# Antibody Fv mutations against an Actinomycetes DUF6457 domain-containing protein

The site on this DUF6457 domain-containing protein from Actinomycetes posed a problem of polar recognition. It was mostly helical, with acidic and basic side chains interspersed among glutamines, serines and threonines. A binder had to replace the hydrogen bonds these groups make with water while accommodating both signs of charge.

Target sequence: MADHDGRNCSGDKAGKPPASEAEKMRIMHLWLEAVCHELNVDPDLLNDIAQPALGLISDVAHGPSRPGAPMTALALGLATQPGEGREEIASRITRLVQLARTWEAPTP

Starting Fv: VH: QVQLVQSGAEVKKPGESVKVSCKASGYTFTDYFIHWVRQAPGQGLEWMGWILAKNGKTQYNEKFKGRVTITADKSTSTAYMELSSLRSEDTAVYYCAREDLGLGYWGQGTTVTVSS VL: DIQMTQSPSSLSASVGDRVTITCKASQNIDGRLAWYQQKPGKAPKLLISSNGLLKSGVPSRFSGSGSGTDFTLTISSLQPEDFATYFCQQYDDLPYTFGQGTKVEIK

This is the structural model for those sequences.
């Protein structure tokens, strides 16, 4: 039995089908509201840049480094200065996306 | 402010080449993709490729298969698109555009007419 | 190549109408979708990126929504300056591709 036990079709392995993309996004925004509440962070800015940040994470995961993807998001947060708005953050996201899409690991 | 200024209109014959320039100002030229997009008369938009001047990396639409070359000159903050072996269906307005989560800044367009 | 199919190809509307334009991708594009407005003789203007991120200076009557393969541009109350052609674009996978356009005309 080298793979997932004989069934893998959506909804056919006697389980619930995967959540829709819309449902996944709705749940993510609810989760982020809870996170921001716990951390005393204004959720409006995070919600504004969530989609482009997710795009950055996907680019990093599918290009330079899958484990680097969530760490890139953390680095983006660490680089953000008080008082910056979505334009400044979006500019950093743009630059990181372009880095991710052009980066090649150095070779020895 | 970000500004992209393109070279003037060109009239070409089939089989010739055209090289369109795009001079950038108002930002750090090497930090952002420059894309090339064309639009045939009365038609939609067609992505041709991009360059990142920082490292010279490019990507091309395979539709053009070796006919398009995108370059950049860091010293003049200018990107170039050269299209070779021109055909009548290459008649279009050619745009350069800078990436900014989407193509947020566009040149004025360069009309290239290919006629026999 | 990811095909981007817009509906409708054209529409007629009056000032004040709510206008909806749809864009369907041939595969999941992870919300990597932009909307552009183009007027005759002008370069396209970016309205929305990342499916729903409104660009600075774009009126709030423009909004983007959707997920997976199905996306919508909405103009909540059409203004005289909104009569133009609208394009969607995916930037998920190469080559980047545009929808064929939707022309919004005055009724």

All structures and binding effects were computed rather than measured, so they may be mistaken. Binder residues are marked HC (heavy chain) or LC (light chain) and numbered sequentially along each chain; unmarked residues belong to the target. Each candidate was built from and compared with the baseline, the best design so far.

## LC L53→Q

LC L53, in CDR-L2, lay in light contact with target D48, P52 and R86. With glutamine there, the candidate was predicted to bind more weakly and was dropped. No reliable pose emerged, but leucine may have provided useful nonpolar cover near P52.

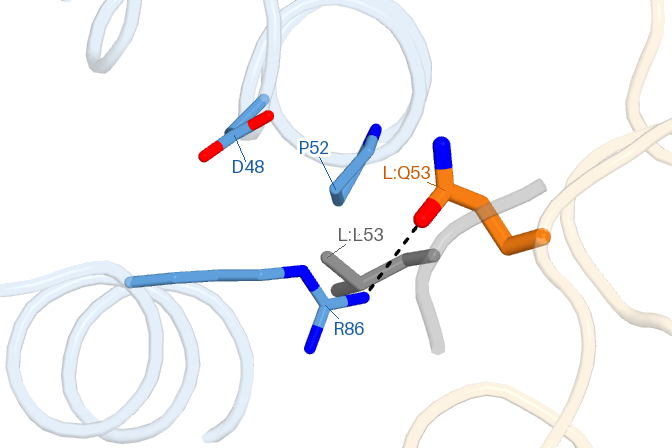
LC L53→Q is shown with the old side chain in gray, the new one in orange, and target D48, P52 and R86 in blue. In every panel, a dashed line is a polar contact in that particular model; the text goes by what most predictions agree on, which may be fewer bonds.

## HC Y32→T / HC L101→W

HC Y32, in CDR-H1, hydrogen-bonded to S91 and rested against T94 and R95. HC L101, in CDR-H3, touched P52 and A90 and made a backbone hydrogen bond to T94. Substituting threonine and tryptophan, respectively, greatly reduced predicted binding, and the baseline stayed. The complex could not be modelled with confidence. Lost aromatic packing, crowding by tryptophan, or both could have been responsible.

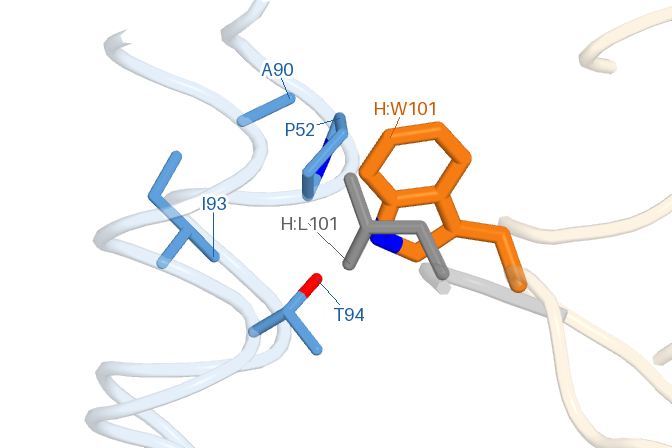
HC L101→W is shown with target P52, A90, I93 and T94.

## HC F33→R / HC N55→R

Arginine replaced both HC F33, which contacted Q98, R101 and T102 and bonded to Q98 through its backbone, and HC N55, a CDR-H2 hydrogen-bond partner of T102. The candidate was predicted to bind far more weakly and was discarded. Its pose was uncertain, though two added positive charges near R101 were plausibly unfavorable.

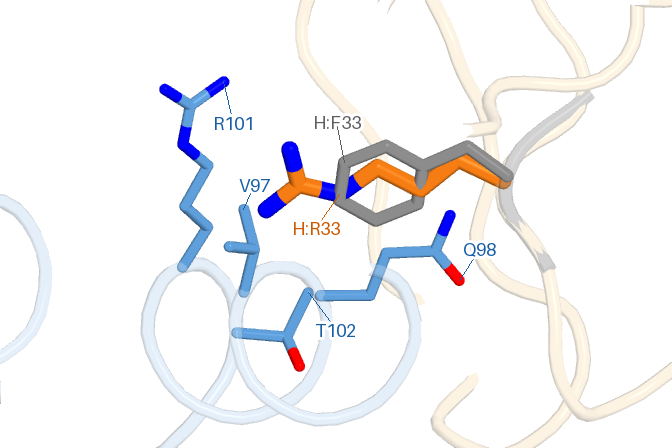
HC F33→R is overlaid on the baseline pose beside target V97, Q98, R101 and T102.

## HC Y32→D / LC R32→D

Aspartates replaced HC Y32, the partner of S91, T94 and R95, and LC R32 in CDR-L1. That arginine formed a salt bridge with D59, hydrogen-bonded to S58 and the G55 backbone, and sat near the like-charged R101. Predicted binding fell sharply, so neither mutation was kept. No dependable structure resulted. Charge reversal beside D59 was a likely cost, inseparable here from the loss of the tyrosine.

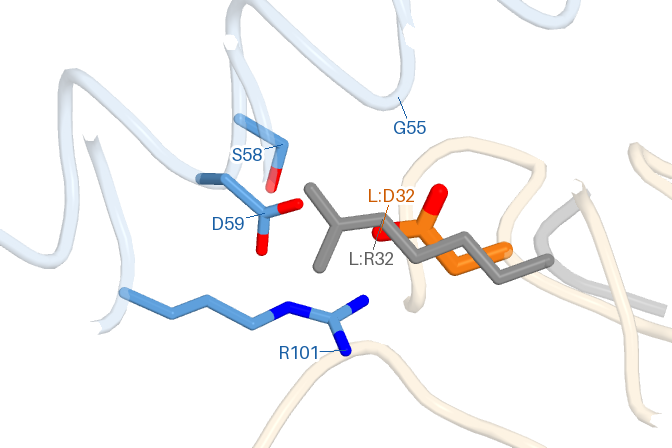
LC R32→D is shown with target G55, S58, D59 and R101.

## HC F33→L / LC Y96→S

HC F33 and LC Y96, in CDR-L3, both met R101, the first by packing and the second by a hydrogen bond. Changing them to leucine and serine left predicted binding much reduced, and the baseline held. The Fv could not be placed reliably; removing both rings may have left R101 poorly accommodated.

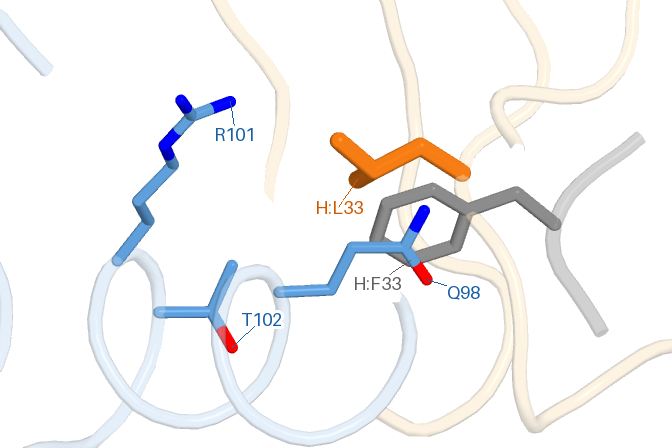
HC F33→L is shown with target Q98, R101 and T102.

## LC L53→E / LC L54→D

Two CDR-L2 leucines became acidic. LC L53 had grazed D48, P52 and R86, and LC L54 only R86. The candidate was predicted to bind far more weakly and was set aside. Without a trustworthy pose the cause stayed open, but repulsion from D48 and lost nonpolar cover may have outweighed any attraction to R86.

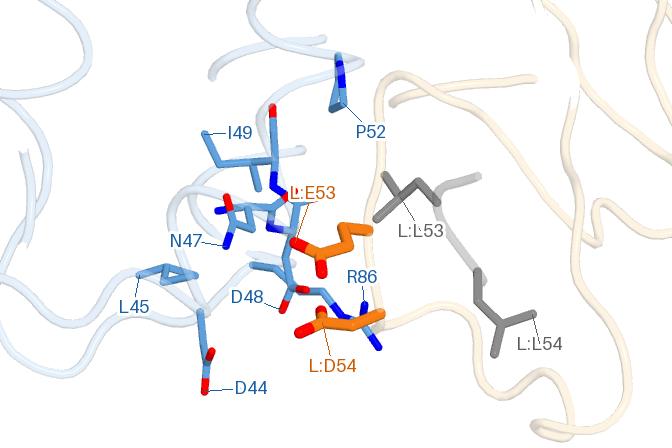
LC L53→E / LC L54→D is overlaid on the baseline pose with target D44, L45, N47, D48, I49, P52 and R86.

## HC F33→Q / LC Y96→D

Glutamine replaced the HC F33 ring beside Q98, R101 and T102, while aspartate replaced LC Y96, the hydrogen-bond partner of R101. A large reduction in predicted binding followed, and the baseline remained. No clear pose showed whether aspartate reached R101. The cost of stripping water from two polar side chains may have gone unrepaid.

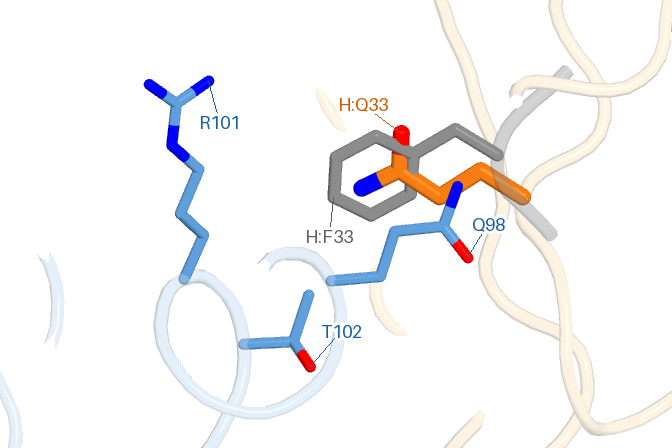
HC F33→Q is shown with target Q98, R101 and T102.

## HC F33→A / LC Y96→L

The same two aromatic neighbors of R101 became alanine and leucine. Predicted binding was essentially unchanged, and the baseline was retained. HC A33 preserved the backbone bond to Q98, whereas LC L96 made no lasting contact. The bonds from HC Y32 to S91 and from the LC Y91 backbone to R101 also disappeared. The contacts did not explain this tolerance, which suggested that nonpolar character mattered more than the rings themselves.

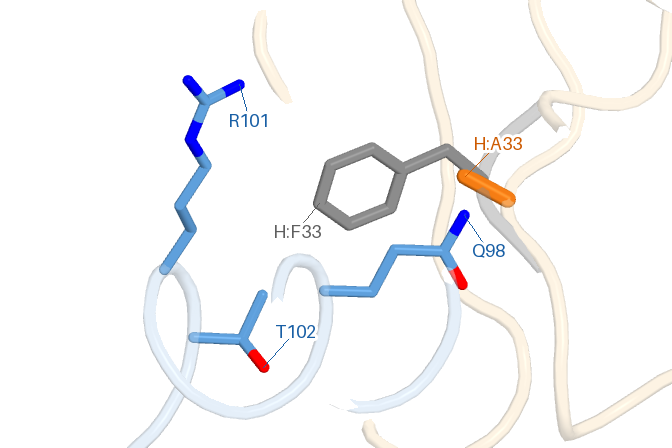
HC F33→A is shown with target Q98, R101 and T102.

## HC L52→Y

HC L52, in CDR-H2, rested against T102. With tyrosine there, the candidate was predicted to bind more tightly and became the baseline. The ring reached both Q98 and T102. Elsewhere, HC D31 gained a backbone bond to Q98 and HC E99 met T94, while HC N55 lost its bond to T102. The larger, flatter side chain probably covered this stretch of helix more fully.

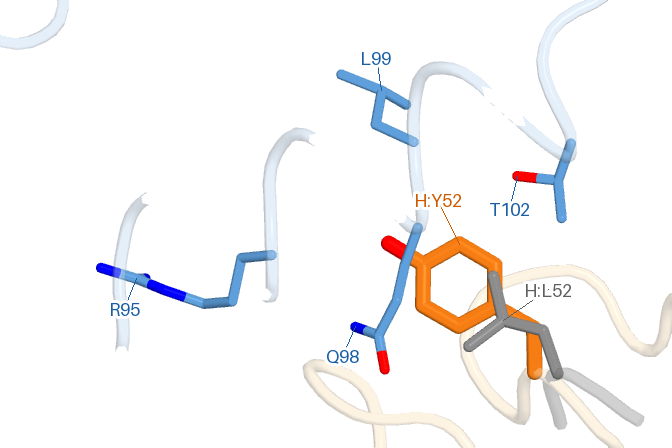
HC L52→Y is shown with target R95, Q98, L99 and T102.

## HC F33→N / LC Y96→Q

In the new baseline, HC F33 touched Q98 and T102 and retained its backbone bond, while LC Y96 still bonded to R101. Introducing asparagine and glutamine strongly reduced predicted binding, so both were dropped. The pose was unresolved. As with the earlier polar replacements, side chains that favor water seemed ill suited to this pair of positions.

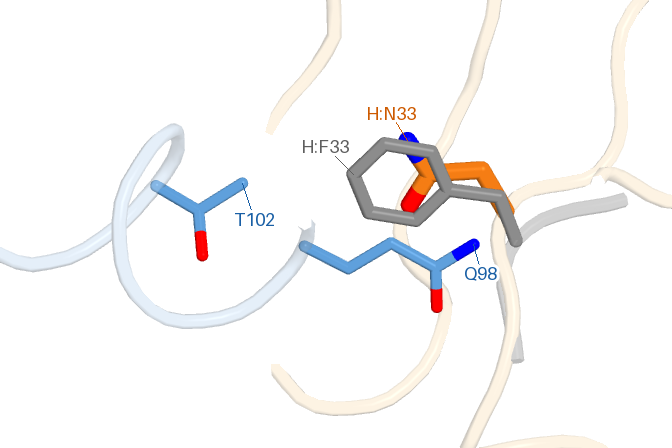
HC F33→N is shown with target Q98 and T102.

## LC D30→G / LC R32→K

In CDR-L1, LC D30 had no persistent target contact, and LC R32 engaged D59 and the G55 backbone. Glycine and lysine in their places improved predicted binding, and both were carried forward.

LC K32 kept the D59 salt bridge, lay against G55 and hydrogen-bonded to S58, still close to R101. LC G30 found no partner. The HC D31 salt bridge with R95 was lost, as were the contacts of HC E99 with T94 and HC L101 with P52. Lysine may have fitted better, or glycine may have relaxed the loop; neither was tested alone.

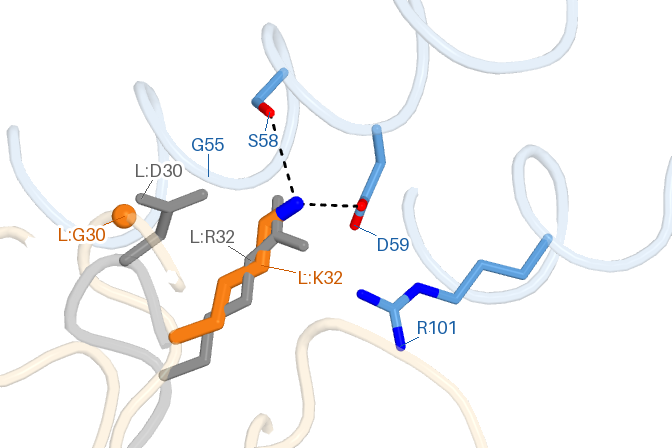
LC D30→G / LC R32→K is shown with target G55, S58, D59 and R101.

## HC D100→R

HC D100, in CDR-H3, only brushed T94. The arginine candidate was predicted to bind more weakly and was not adopted. It did form a salt bridge with E87, and HC E99 and HC L101 gained contacts around T94 and A90. However, hydrogen bonds vanished between HC Y32 and S91, LC K32 and S58, and the LC L54 backbone and R86. Reaching E87 may have shifted the Fv at their expense.

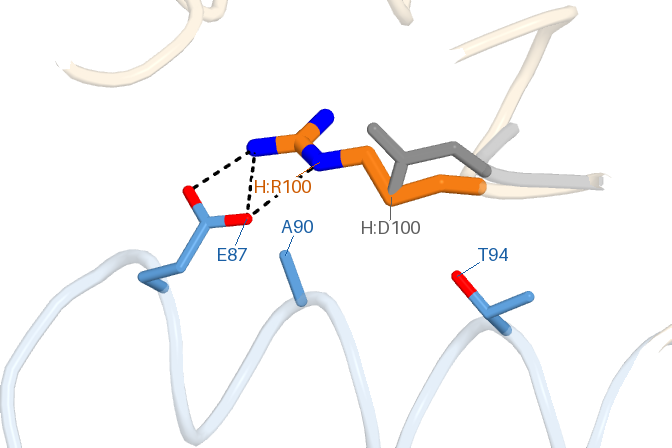
HC D100→R is shown with target E87, A90 and T94.

## LC G31→T / LC Y91→V

LC G31 made no stable contact, and LC Y91, in CDR-L3, bonded to R101 through its backbone. With threonine and valine, predicted binding improved, and this candidate became the baseline.

LC T31 lay against Q51 and hydrogen-bonded to its backbone. LC N51 also gained a bond and packing with target Q51, while LC S50 lost its contact there. LC V91 preserved the backbone bond to R101. Fuller engagement of Q51 was a plausible cause, though the contribution of valine was not isolated.

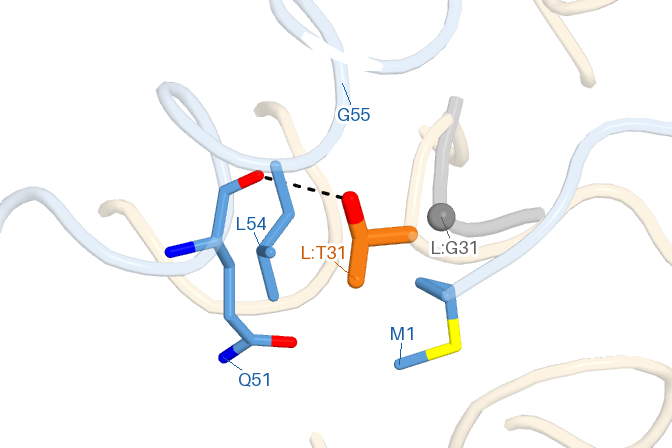
LC G31→T is shown with target M1, Q51, L54 and G55.

## HC E99→D / LC K32→Q

HC E99, then resting against Q98, was shortened to aspartate, and glutamine replaced LC K32, the partner of G55, S58 and D59. Predicted binding was greatly reduced, leaving the baseline in place.

HC D99 only skimmed T94 and Q98. LC Q32 still touched G55, but lost the S58 bond and offered D59 a neutral hydrogen bond instead of a salt bridge. HC L101 moved from V97 to P52 and A90. The missing charge pair, the shorter reach in CDR-H3, or both probably accounted for the loss.

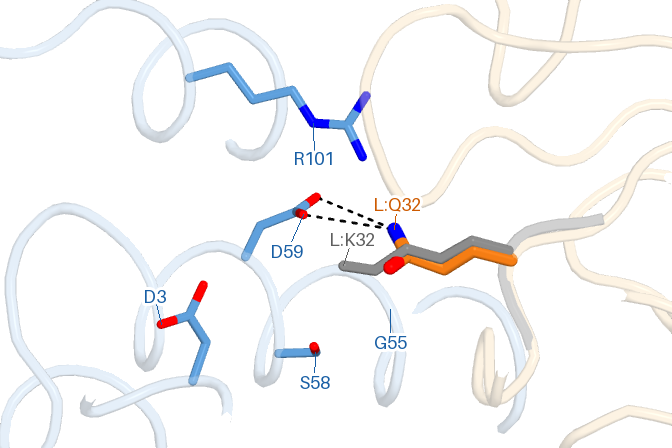
LC K32→Q is shown with target D3, G55, S58, D59 and R101.

## LC G52→S / LC D93→L

Serine replaced LC G52, which lightly touched Q51, and leucine replaced LC D93, which had no regular partner. Predicted binding stayed about the same, and neither was kept. LC S52 settled against Q51 as LC N51 lost its packing there, apparently trading one contact for another. LC L93 merely grazed R7, and LC D92 came near the like-charged D59.

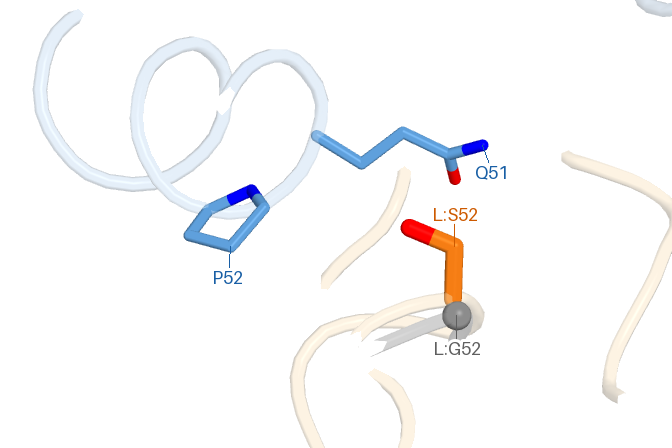
LC G52→S is shown with target Q51 and P52.

## The resulting design

The best design carried HC L52→Y / LC D30→G / LC G31→T / LC R32→K / LC Y91→V. It was predicted to bind far more tightly than the starting Fv, with a confidently modelled interface.

Final Fv: VH: QVQLVQSGAEVKKPGESVKVSCKASGYTFTDYFIHWVRQAPGQGLEWMGWIYAKNGKTQYNEKFKGRVTITADKSTSTAYMELSSLRSEDTAVYYCAREDLGLGYWGQGTTVTVSS VL: DIQMTQSPSSLSASVGDRVTITCKASQNIGTKLAWYQQKPGKAPKLLISSNGLLKSGVPSRFSGSGSGTDFTLTISSLQPEDFATYFCQQVDDLPYTFGQGTKVEIK

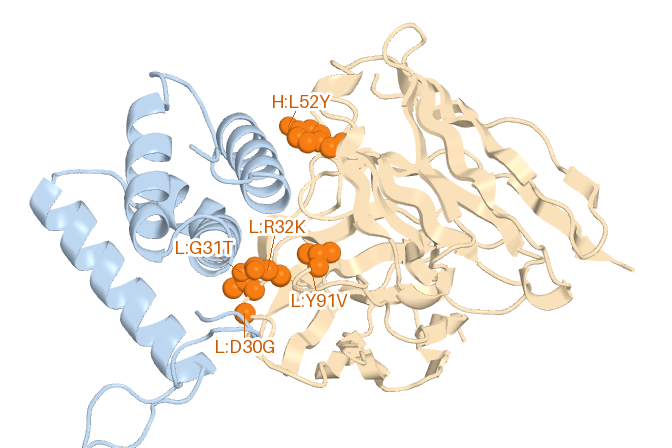
The whole complex is shown with the target in pale blue, the binder in pale orange, and side chains that differ from the start as orange spheres.

## What the predictions favored

The heavy chain carried the interface along the target helix from S91 to T102. The predictions favored broad aromatic and nonpolar coverage there: HC Y32 against T94 and R95, HC Y52 against Q98 and T102, HC W50 beside T102, and HC L101 against I93, T94 and V97. HC E99 reached Q98, and HC K57 paired with E104. HC F33 and LC Y96 tolerated joint replacement by alanine and leucine, but none of the tested pairs that introduced a polar side chain.

On the light chain, the favored designs had a positive side chain at position 32 facing D59, small hydrogen-bonding residues at positions 31 and 51 around target Q51, and leucine at position 53 beside P52. LC position 91 bonded to R101 through its backbone and did not need a ring.

The predictions argued against adding acidic residues near D48 or D59 and arginines near R101, although that evidence came from paired mutations. They also disfavored gaining one salt bridge at the cost of hydrogen bonds across the rest of the interface.